Reading Mutations in a Minibinder for a DUF2383 Protein

A tyrosine, its aromatic ring set among histidines, glutamates and leucines, marks a mostly helical site on the target, a DUF2383 domain-containing protein from Gemmatimonadota.

Target sequence: MAPSRSSAAARTDEPSAADQGPLVFSDTLARTAAETCRQHERLSKLMALAVSTNELQAAHAMVDTIDLALAEAVKDFEKKCAKVPVAEAGDVRTTANAMWLAAREYLRRHSIAERASRLITQGDDTLGDLHFEYELEASALLGLKQATNNYQKLRPDTRS

Starting binder sequence: MSRKERKKARLKRLMKKFKEAARVVDDDADDDDDDDDDSDELIKMMYVLANTYFFLLKKLEKLS

Co-folded model of the target and the binder:
């Protein structure tokens, strides 16, 4: 006759369920933002190399794909994490919010630059204005890279 | 040579200039170990050159 068991699972060193929920979305945002930065850097490197126009266009399509994934990760974080009160936040939550804001700013600048490029595609003499918008977008992307690195220092498993 | 063909030739020359500039910026990357503002400025320069190149490429395609 087998004796009955009375043991129960102990989870005393596990974070609360509310903390685990937001981490899934912030970790996904970090991985996606890091990939966005990496793909932009890859495209720039390929442009410096003697590769075909077809290869450059394929790399650019990959950047477009990753930008869409970033927009989805930003929306998901906003829906699931922006509702949680900041007063309970530690360093992970603070760096995640900074990364989220930086990702939003990059996407905003990207949209502005894309609109500008469509509006001035007809004119040859407007490269200076477009150059300015690309500089602002580049600065926003570097801000995103820095904010993502700060998060990844606290969540190293999000590094690829 | 037509006006359209002159525009294409000018765009191709300009695109070549941007690729050459990108090679120079990429070659300026010394094998140093700092990750400071100098590296960030090179990354921004490459980003701007790449986006300007693709803008010119799209413009050239519309002339085809």
């Amino acid at each position: 006759m087998a004796p009955s068991r009375s043991s129960a699972a102990a989870r005393t060193d596990e974070p609360s369920a509310a903390d685990q929920g937001p981490l899934v979305f912030s970790d996904t945002l970090a991985r996606t933002a890091a990939e966005t930065c990496r793909q932009h850097e890859r495209l720039s490197k390929l442009m410096a190399l003697a590769v075909s126009t077809n290869e450059l266009q394929a790399a650019h399509a990959m950047v477009d794909t990753i930008d869409l994934a970033l927009a989805e990760a930003v929306k998901d974080f906003e829906k699931k994490c922006a509702k949680v009160p900041v007063a309970e936040a530690g360093d992970v939550r603070t760096t995640a919010n900074a990364m989220w804001l930086a990702a939003r700013e990059y996407l905003r600048r990207h949209s502005i630059a894309e609109r500008a490029s469509r509006l001035i595609t007809q004119g040859d003499d407007t490269l200076g204005d477009l150059h300015f918008e690309y500089e602002l977008e580049a600065s926003a992307l570097l801000g995103l890279k820095q904010a993502t690195n700060n998060y990844q220092k606290l969540r190293p498993d999000t590094r690829s | 040579m037509s006006r359209k063909e002159r525009k294409k030739a000018r765009l191709k020359r300009l695109m070549k200039k941007f690729k050459e500039a990108a090679r120079v910026v990429d070659d300026d990357a010394d094998d140093d170990d700092d990750d400071d503002d100098d590296s960030d400025e090179l990354i921004k320069m490459m980003y701007v050159l790449a986006n300007t190149y693709f803008f010119l490429l799209k413009k050239l395609e519309k002339l085809s």

The binder has 64 residues and two helices. Its first helix passes target Lys45, Met47 and Ala48, while its second runs from target Leu142 past the tyrosine, Tyr134, to Leu127. All structures and all gains or losses in binding here are computed, and none has been checked by experiment. Each mutant is made from the current lead, the best design so far, and compared with it.

1. Problem: Could you check whether F18H with N51W gives the target a stronger partner than the starting design? Solution: No, the prediction is a far weaker one, and both mutations are dropped. Originally, Phe18 in the binder's first helix grazes target Met47, and Asn51 in its second rests against target Tyr134. The mutant cannot be placed reliably on the target. Tryptophan may be too bulky at position 51, but the two effects cannot be separated.

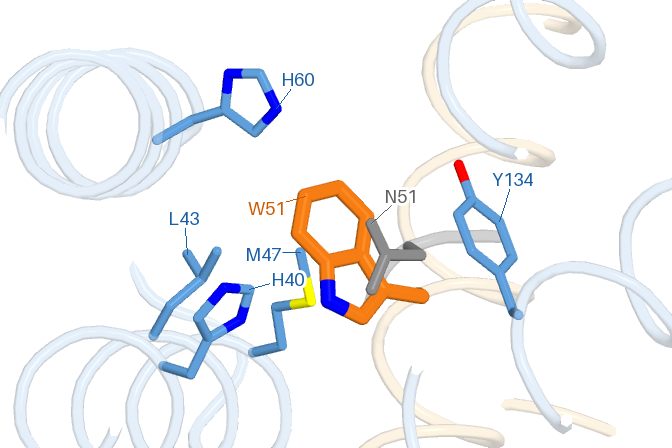
Close-up of N51W, with the old side chain in gray, the new one in orange, and target residues including His40, His60 and Tyr134 in blue. Here and below, any dashes link polar atoms that lie close in one sampled model; the text counts only contacts that most of the models share.

2. Problem: With K19L, does the binder become less sticky toward the target? Solution: No, it is predicted to become stickier, and this mutant becomes the current lead. In the first helix, binder Lys19 touches target Met47 and hydrogen-bonds to the backbone of target Val51. Leucine keeps only the methionine contact, and some alanine contacts elsewhere disappear. A nonpolar neighbor probably suits Met47 well enough to outweigh those losses.

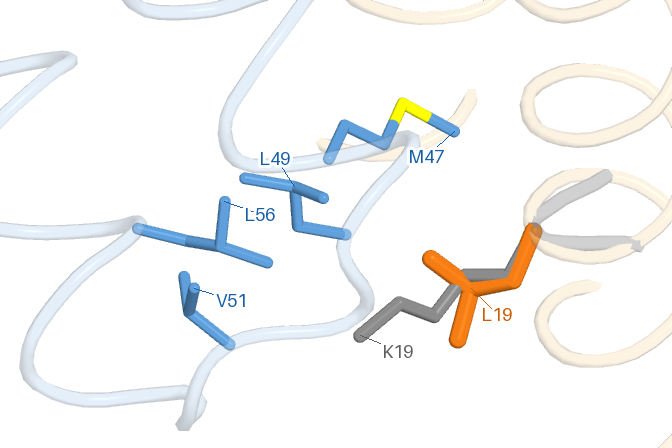
K19L beside target Met47, Val51 and Leu56.

3. Problem: The mutant with Y47L and F54M is a better binder than the current lead. Agree or disagree? Solution: Agree, it is predicted to bind better, and both second-helix mutations are carried forward. Binder Leu47 gives up the tyrosine's hydrogen bond to target Glu137 but stays against His40, Ala138 and Leu141. Binder Met54 reaches target Leu43, Leu56 and His60, where the outgoing lead's phenylalanine meets only His60. Slimmer side chains may let the helix settle, as new contacts with target Ser44 suggest, though neither mutation can be credited alone.

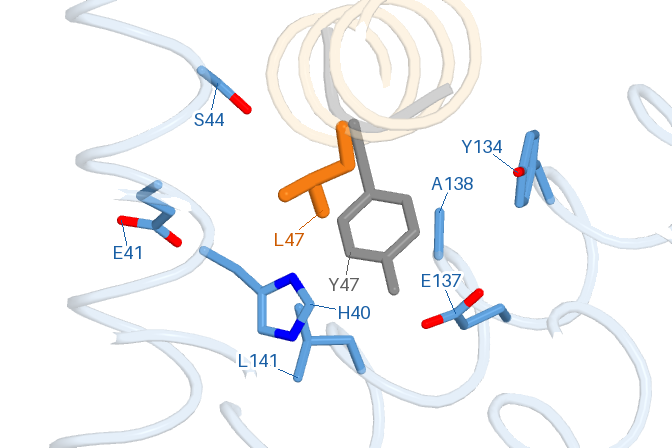
Y47L among target His40, Glu137, Ala138 and Leu141.

4. Problem: Describe the predicted binding consequence of R23Q. Solution: None. Binder Arg23, in the first helix, only brushes target Ala48, whereas glutamine lies against it and hydrogen-bonds to its backbone. The added bond brings no evident benefit, perhaps because it merely replaces one to water. Arginine stays.

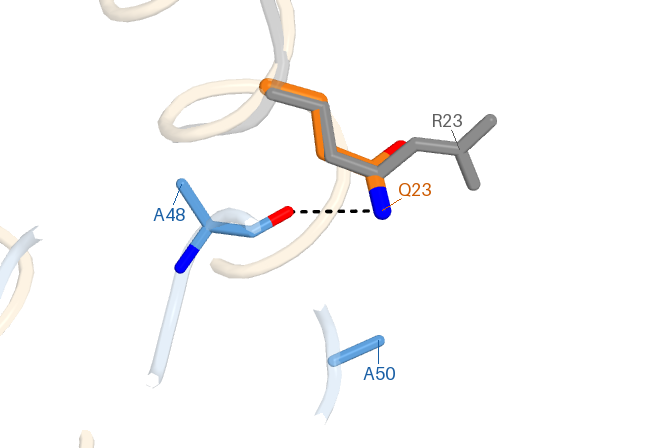
R23Q near target Ala48 and Ala50.

5. Problem: True or false: with D26E and K62G, the binder no longer binds as well as the current lead. Solution: True, it is predicted to bind less well, so neither is kept. Binder Asp26 touches target Ala48 and forms a salt bridge with target Lys45, while the longer glutamate retains only the alanine. Binder position 62 has no lasting contact before or after, but glycine could destabilize the helix, so either mutation may be responsible.

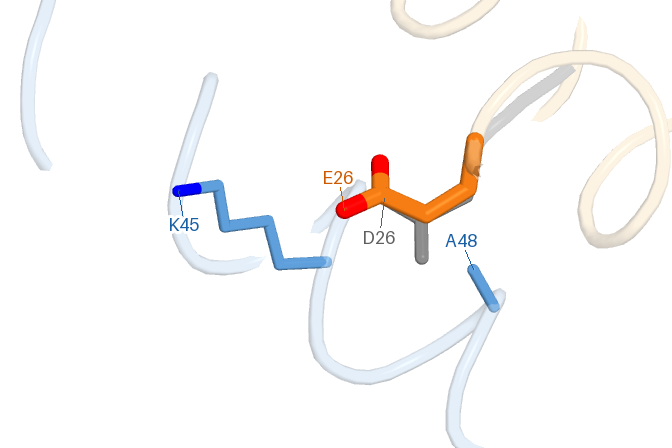
D26E beside target Lys45 and Ala48.

6. Problem: Does F18M give the target a stronger partner than the current lead? Solution: No, the prediction is an equivalent one, and the lead is unchanged. Methionine at binder position 18 skims target Met47 just as phenylalanine does. Binder Met54 picks up target Gln57, to no apparent advantage.

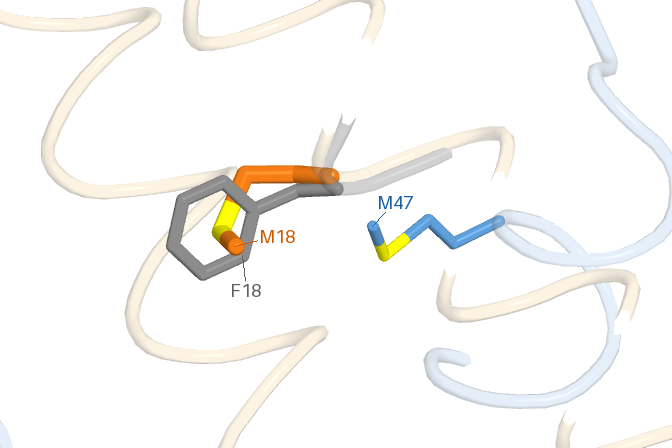
F18M near target Met47.

7. Problem: With F18W, does the binder become less sticky toward the target? Solution: Yes, it is modelled as less sticky, and Phe18 stays. The binder's tryptophan trades a glancing touch on target Met47 for firmer contact with target His131. That does not explain the loss, although the larger ring may be awkward to accommodate.

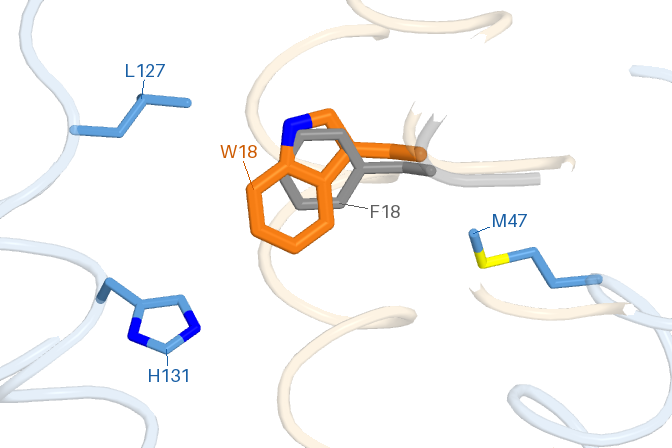
F18W with target Met47, Leu127 and His131.

8. Problem: The F55Y mutant is a better binder than the current lead. Agree or disagree? Solution: Disagree; predicted binding is about equal, and the mutation is left behind. Binder Phe55, in the second helix, nestles against target Ser117, Leu127 and Leu130. Tyrosine keeps these and adds target Ile120 and Tyr134. The cost of bringing a hydroxyl into a largely nonpolar patch may cancel the wider contact.

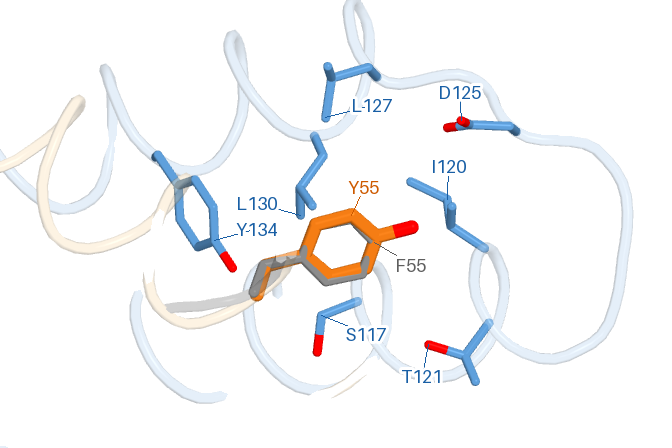
F55Y among target Ser117, Ile120, Leu127, Leu130 and Tyr134.

9. Problem: What is the expected effect of D26Y on binding? Solution: None. Tyrosine loses the salt bridge from binder Asp26 to target Lys45, but still lies along target Lys45 and Ala48 and extends to Leu49. The added surface may make up for the missing charge pair. The lead keeps its aspartate.

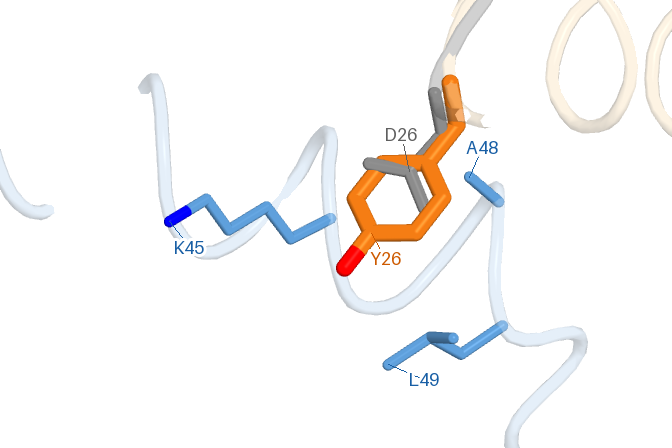
D26Y beside target Lys45, Ala48 and Leu49.

10. Problem: True or false: with L14F and L19K, the binder no longer binds as well as the current lead. Solution: True, it is predicted to bind far less well, and both are discarded. Binder Phe14 presses on target Leu127, which leucine only grazes. The restored Lys19 regains its hydrogen bond to the backbone of target Val51, but binder positions 19 and 22 both lose target Met47. Undoing the helpful K19L plausibly contributes, though L14F may share the blame.

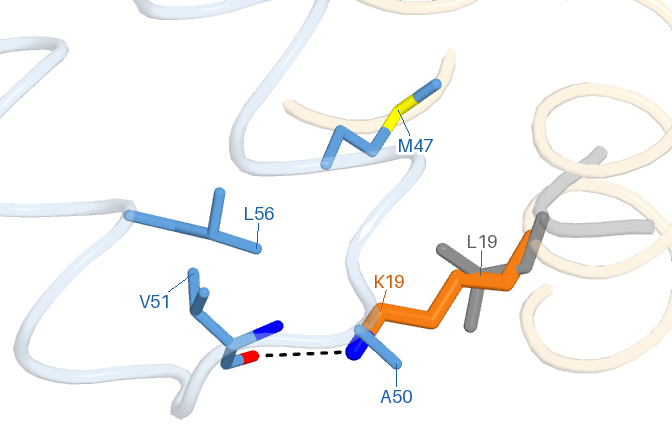
L19K near target Met47, Val51 and Leu56.

11. Problem: Could you check whether N51Q gives the target a stronger partner? Solution: No, it is computed to be an equivalent one, and Asn51 stays. The binder's glutamine remains against target Tyr134 and adds a hydrogen bond to target Glu137. As with R23Q, an extra polar link does not necessarily pay.

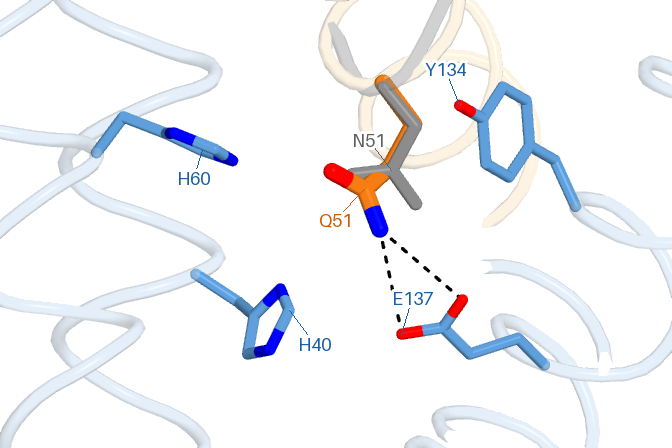
N51Q among target His40, His60, Tyr134 and Glu137.

12. Problem: With L19F and F55L, does the binder become less sticky toward the target? Solution: Yes, much less sticky by prediction, and neither is kept. In the lead, binder Leu19 covers target Met47, and binder Phe55 meets target Ser117, Leu127 and Leu130. The mutant yields no trustworthy bound arrangement. Crowding at position 19 and an underfilled patch at position 55 are both possible causes.

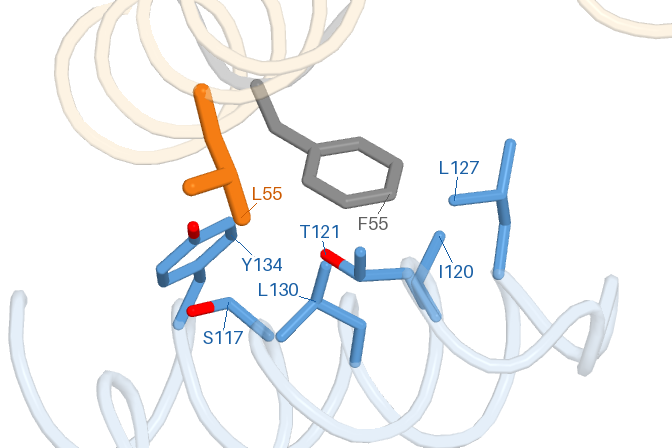
F55L with target Ser117, Ile120, Leu127 and Leu130.

13. Problem: The mutant with D26N and I43V is a better binder than the current lead. Agree or disagree? Solution: Disagree; it is predicted to be about equal, so the lead stands. Binder Asn26 replaces the salt bridge to target Lys45 with a hydrogen bond. In the second helix, binder Val43 touches target Glu41, whereas isoleucine touches Leu142. Together, these conservative changes seem to swap contacts of similar worth.

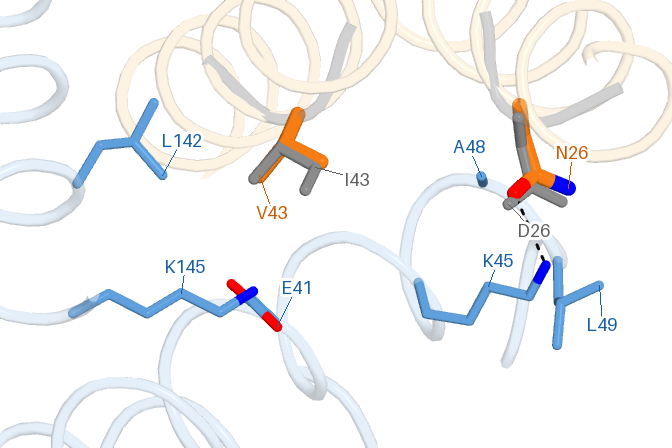
D26N and I43V with target Glu41, Lys45, Ala48 and Leu142.

14. Problem: Describe the predicted binding consequence of M46H or two. Solution: Steep decline. Binder Met46, in the second helix, sits against target Ser44 and hydrogen-bonds to it through the backbone. Histidine loses that bond while spreading onto target Met47 and Ala48. Contacts shift elsewhere too, and binder Asp26 parts from target Lys45. The rigid, polar ring may force a less favorable seating of the helices, and methionine is retained.

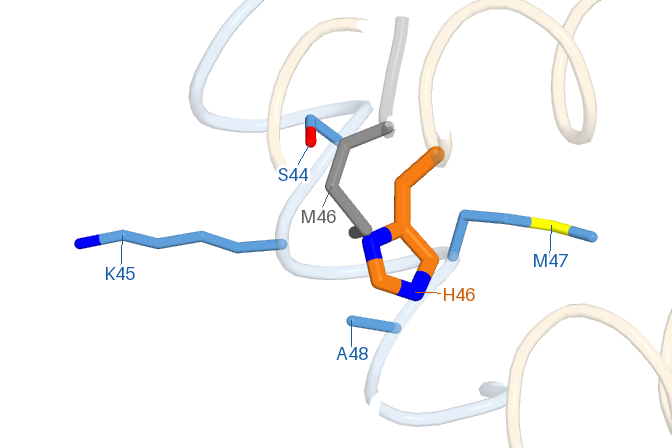
M46H beside target Ser44, Lys45, Met47 and Ala48.

15. Problem: True or false: with D30T, the binder no longer binds as well as the current lead. Solution: False; it is expected to bind about as well, and the lead is unchanged. Binder Asp30, in the first helix, forms a salt bridge with target Lys45, which threonine scarcely reaches. This bridge appears dispensable, perhaps because binder Asp26 pairs with the same lysine.

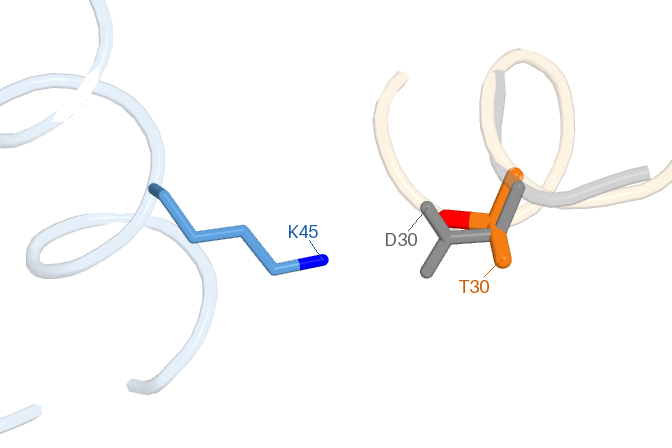
D30T near target Lys45.

16. Problem: Does Y53W give the target a stronger partner than the current lead? Solution: No, the prediction is a far weaker one, and the mutant is dropped. Binder Tyr53, in the second helix, lies against target Met47 and Leu56. With tryptophan, no dependable model of the complex emerges, so there are no new contacts to inspect. The space may be too tight for a double ring.

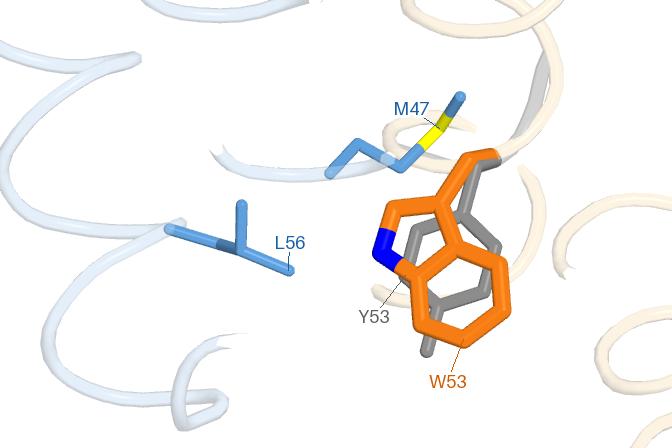
Y53W beside target Met47 and Leu56.

17. Problem: With K44E and V48I, does the binder become less sticky toward the target? Solution: Yes, it is predicted to be less sticky, and both second-helix mutations are set aside. Binder Lys44 runs along target Ala138, Ser139 and Leu142 and hydrogen-bonds to the serine, while glutamate keeps only Leu142. Binder Ile48 meets target His131, Tyr134 and Glu135, as valine does. The lost lysine contacts, a negative charge near an acidic target helix, or isoleucine's bulk could each matter.

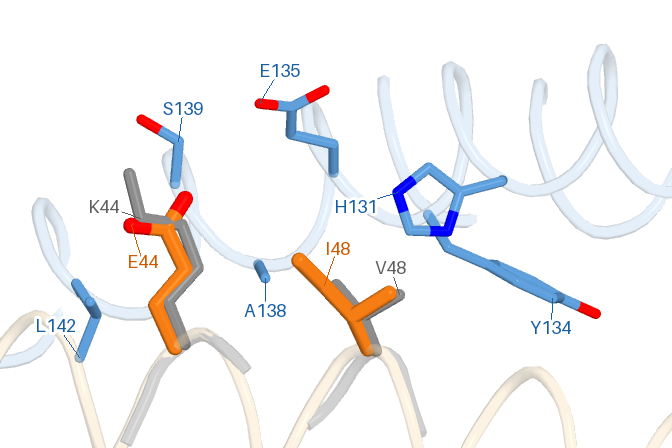
V48I and K44E with target His131, Tyr134, Glu135, Ser139 and Leu142.

18. Problem: The V48A mutant is a better binder than the current lead. Agree or disagree? Solution: Agree, it is predicted to bind better and takes over as the lead. Alanine at binder position 48 lets go of target His131 but keeps Tyr134 and Glu135. Binder Leu14, Phe18 and Leu47 now settle against target Leu127, His131 and Glu41, respectively, although binder Met46 loses its backbone hydrogen bond. The smaller side chain probably lets the surrounding surfaces draw closer.

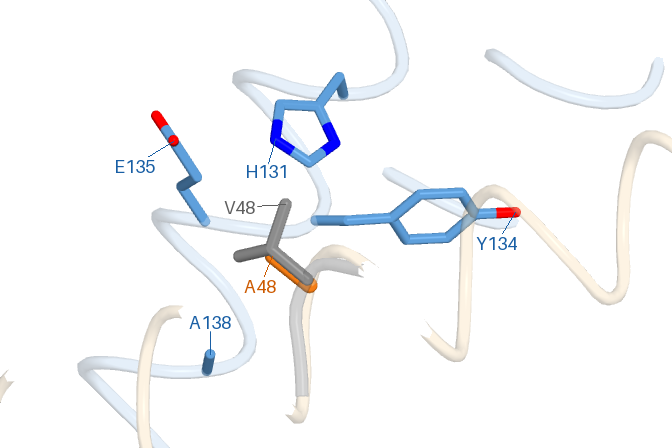
V48A among target His131, Tyr134, Glu135 and Ala138.

19. Problem: What is the predicted binding consequence of D26Y with N51A? Solution: None. Binder Tyr26 again exchanges the salt bridge for contact along target Lys45, Ala48 and Leu49, and binder Ala51 touches target Tyr134 as asparagine does. Since D26Y alone is neutral in the earlier lead, the amide at position 51 probably contributes little. Neither mutation is adopted.

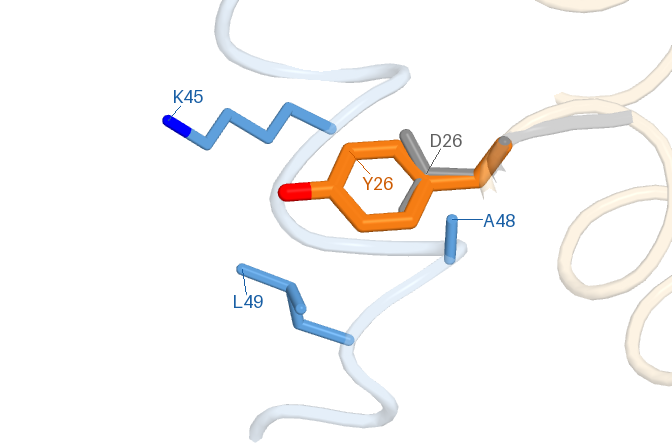
D26Y with target Lys45, Ala48 and Leu49.

The best design overall carries K19L, Y47L, V48A and F54M. It is predicted to bind far better than the starting design, and its interface is modelled with confidence.

Final binder sequence: MSRKERKKARLKRLMKKFLEAARVVDDDADDDDDDDDDSDELIKMMLALANTYMFLLKKLEKLS

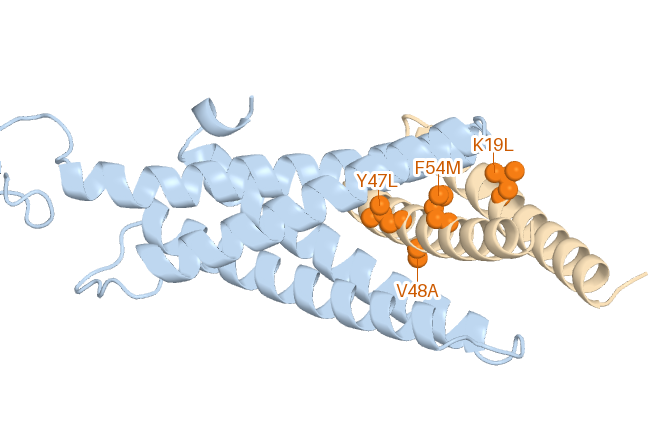
The whole final complex, with the target in pale blue, the binder in pale orange, and side chains that differ from the start as orange spheres.

The predictions favor a largely nonpolar, closely fitted face on the binder's second helix. Leu47 by target His40, Ala138 and Leu141 and Met54 by target Leu43, Leu56 and His60 are preferred, as a pair, to aromatic residues. Binder position 48 does best with a small alanine against target Tyr134 and Glu135. Binder Met46 suits target Ser44, binder Tyr53 suits target Met47 and Leu56, and binder position 55 takes phenylalanine or tyrosine against target Leu127 and Leu130. On the first helix, leucine is favored over lysine at position 19, facing target Met47.

Several polar positions on the binder are more forgiving. Position 26 tolerates side chains that stay against target Lys45, position 51 accepts small or medium ones, and extra hydrogen bonds from positions 23 and 51 bring no predicted gain.

The predictions argue against tryptophan at binder positions 18 and 53 and histidine at 46. They also disfavor the pairs F18H with N51W, D26E with K62G, L14F with L19K, L19F with F55L, and K44E with V48I, without settling each mutation's share. Overall, they reward side chains sized to their spaces more than side chains that simply add contacts.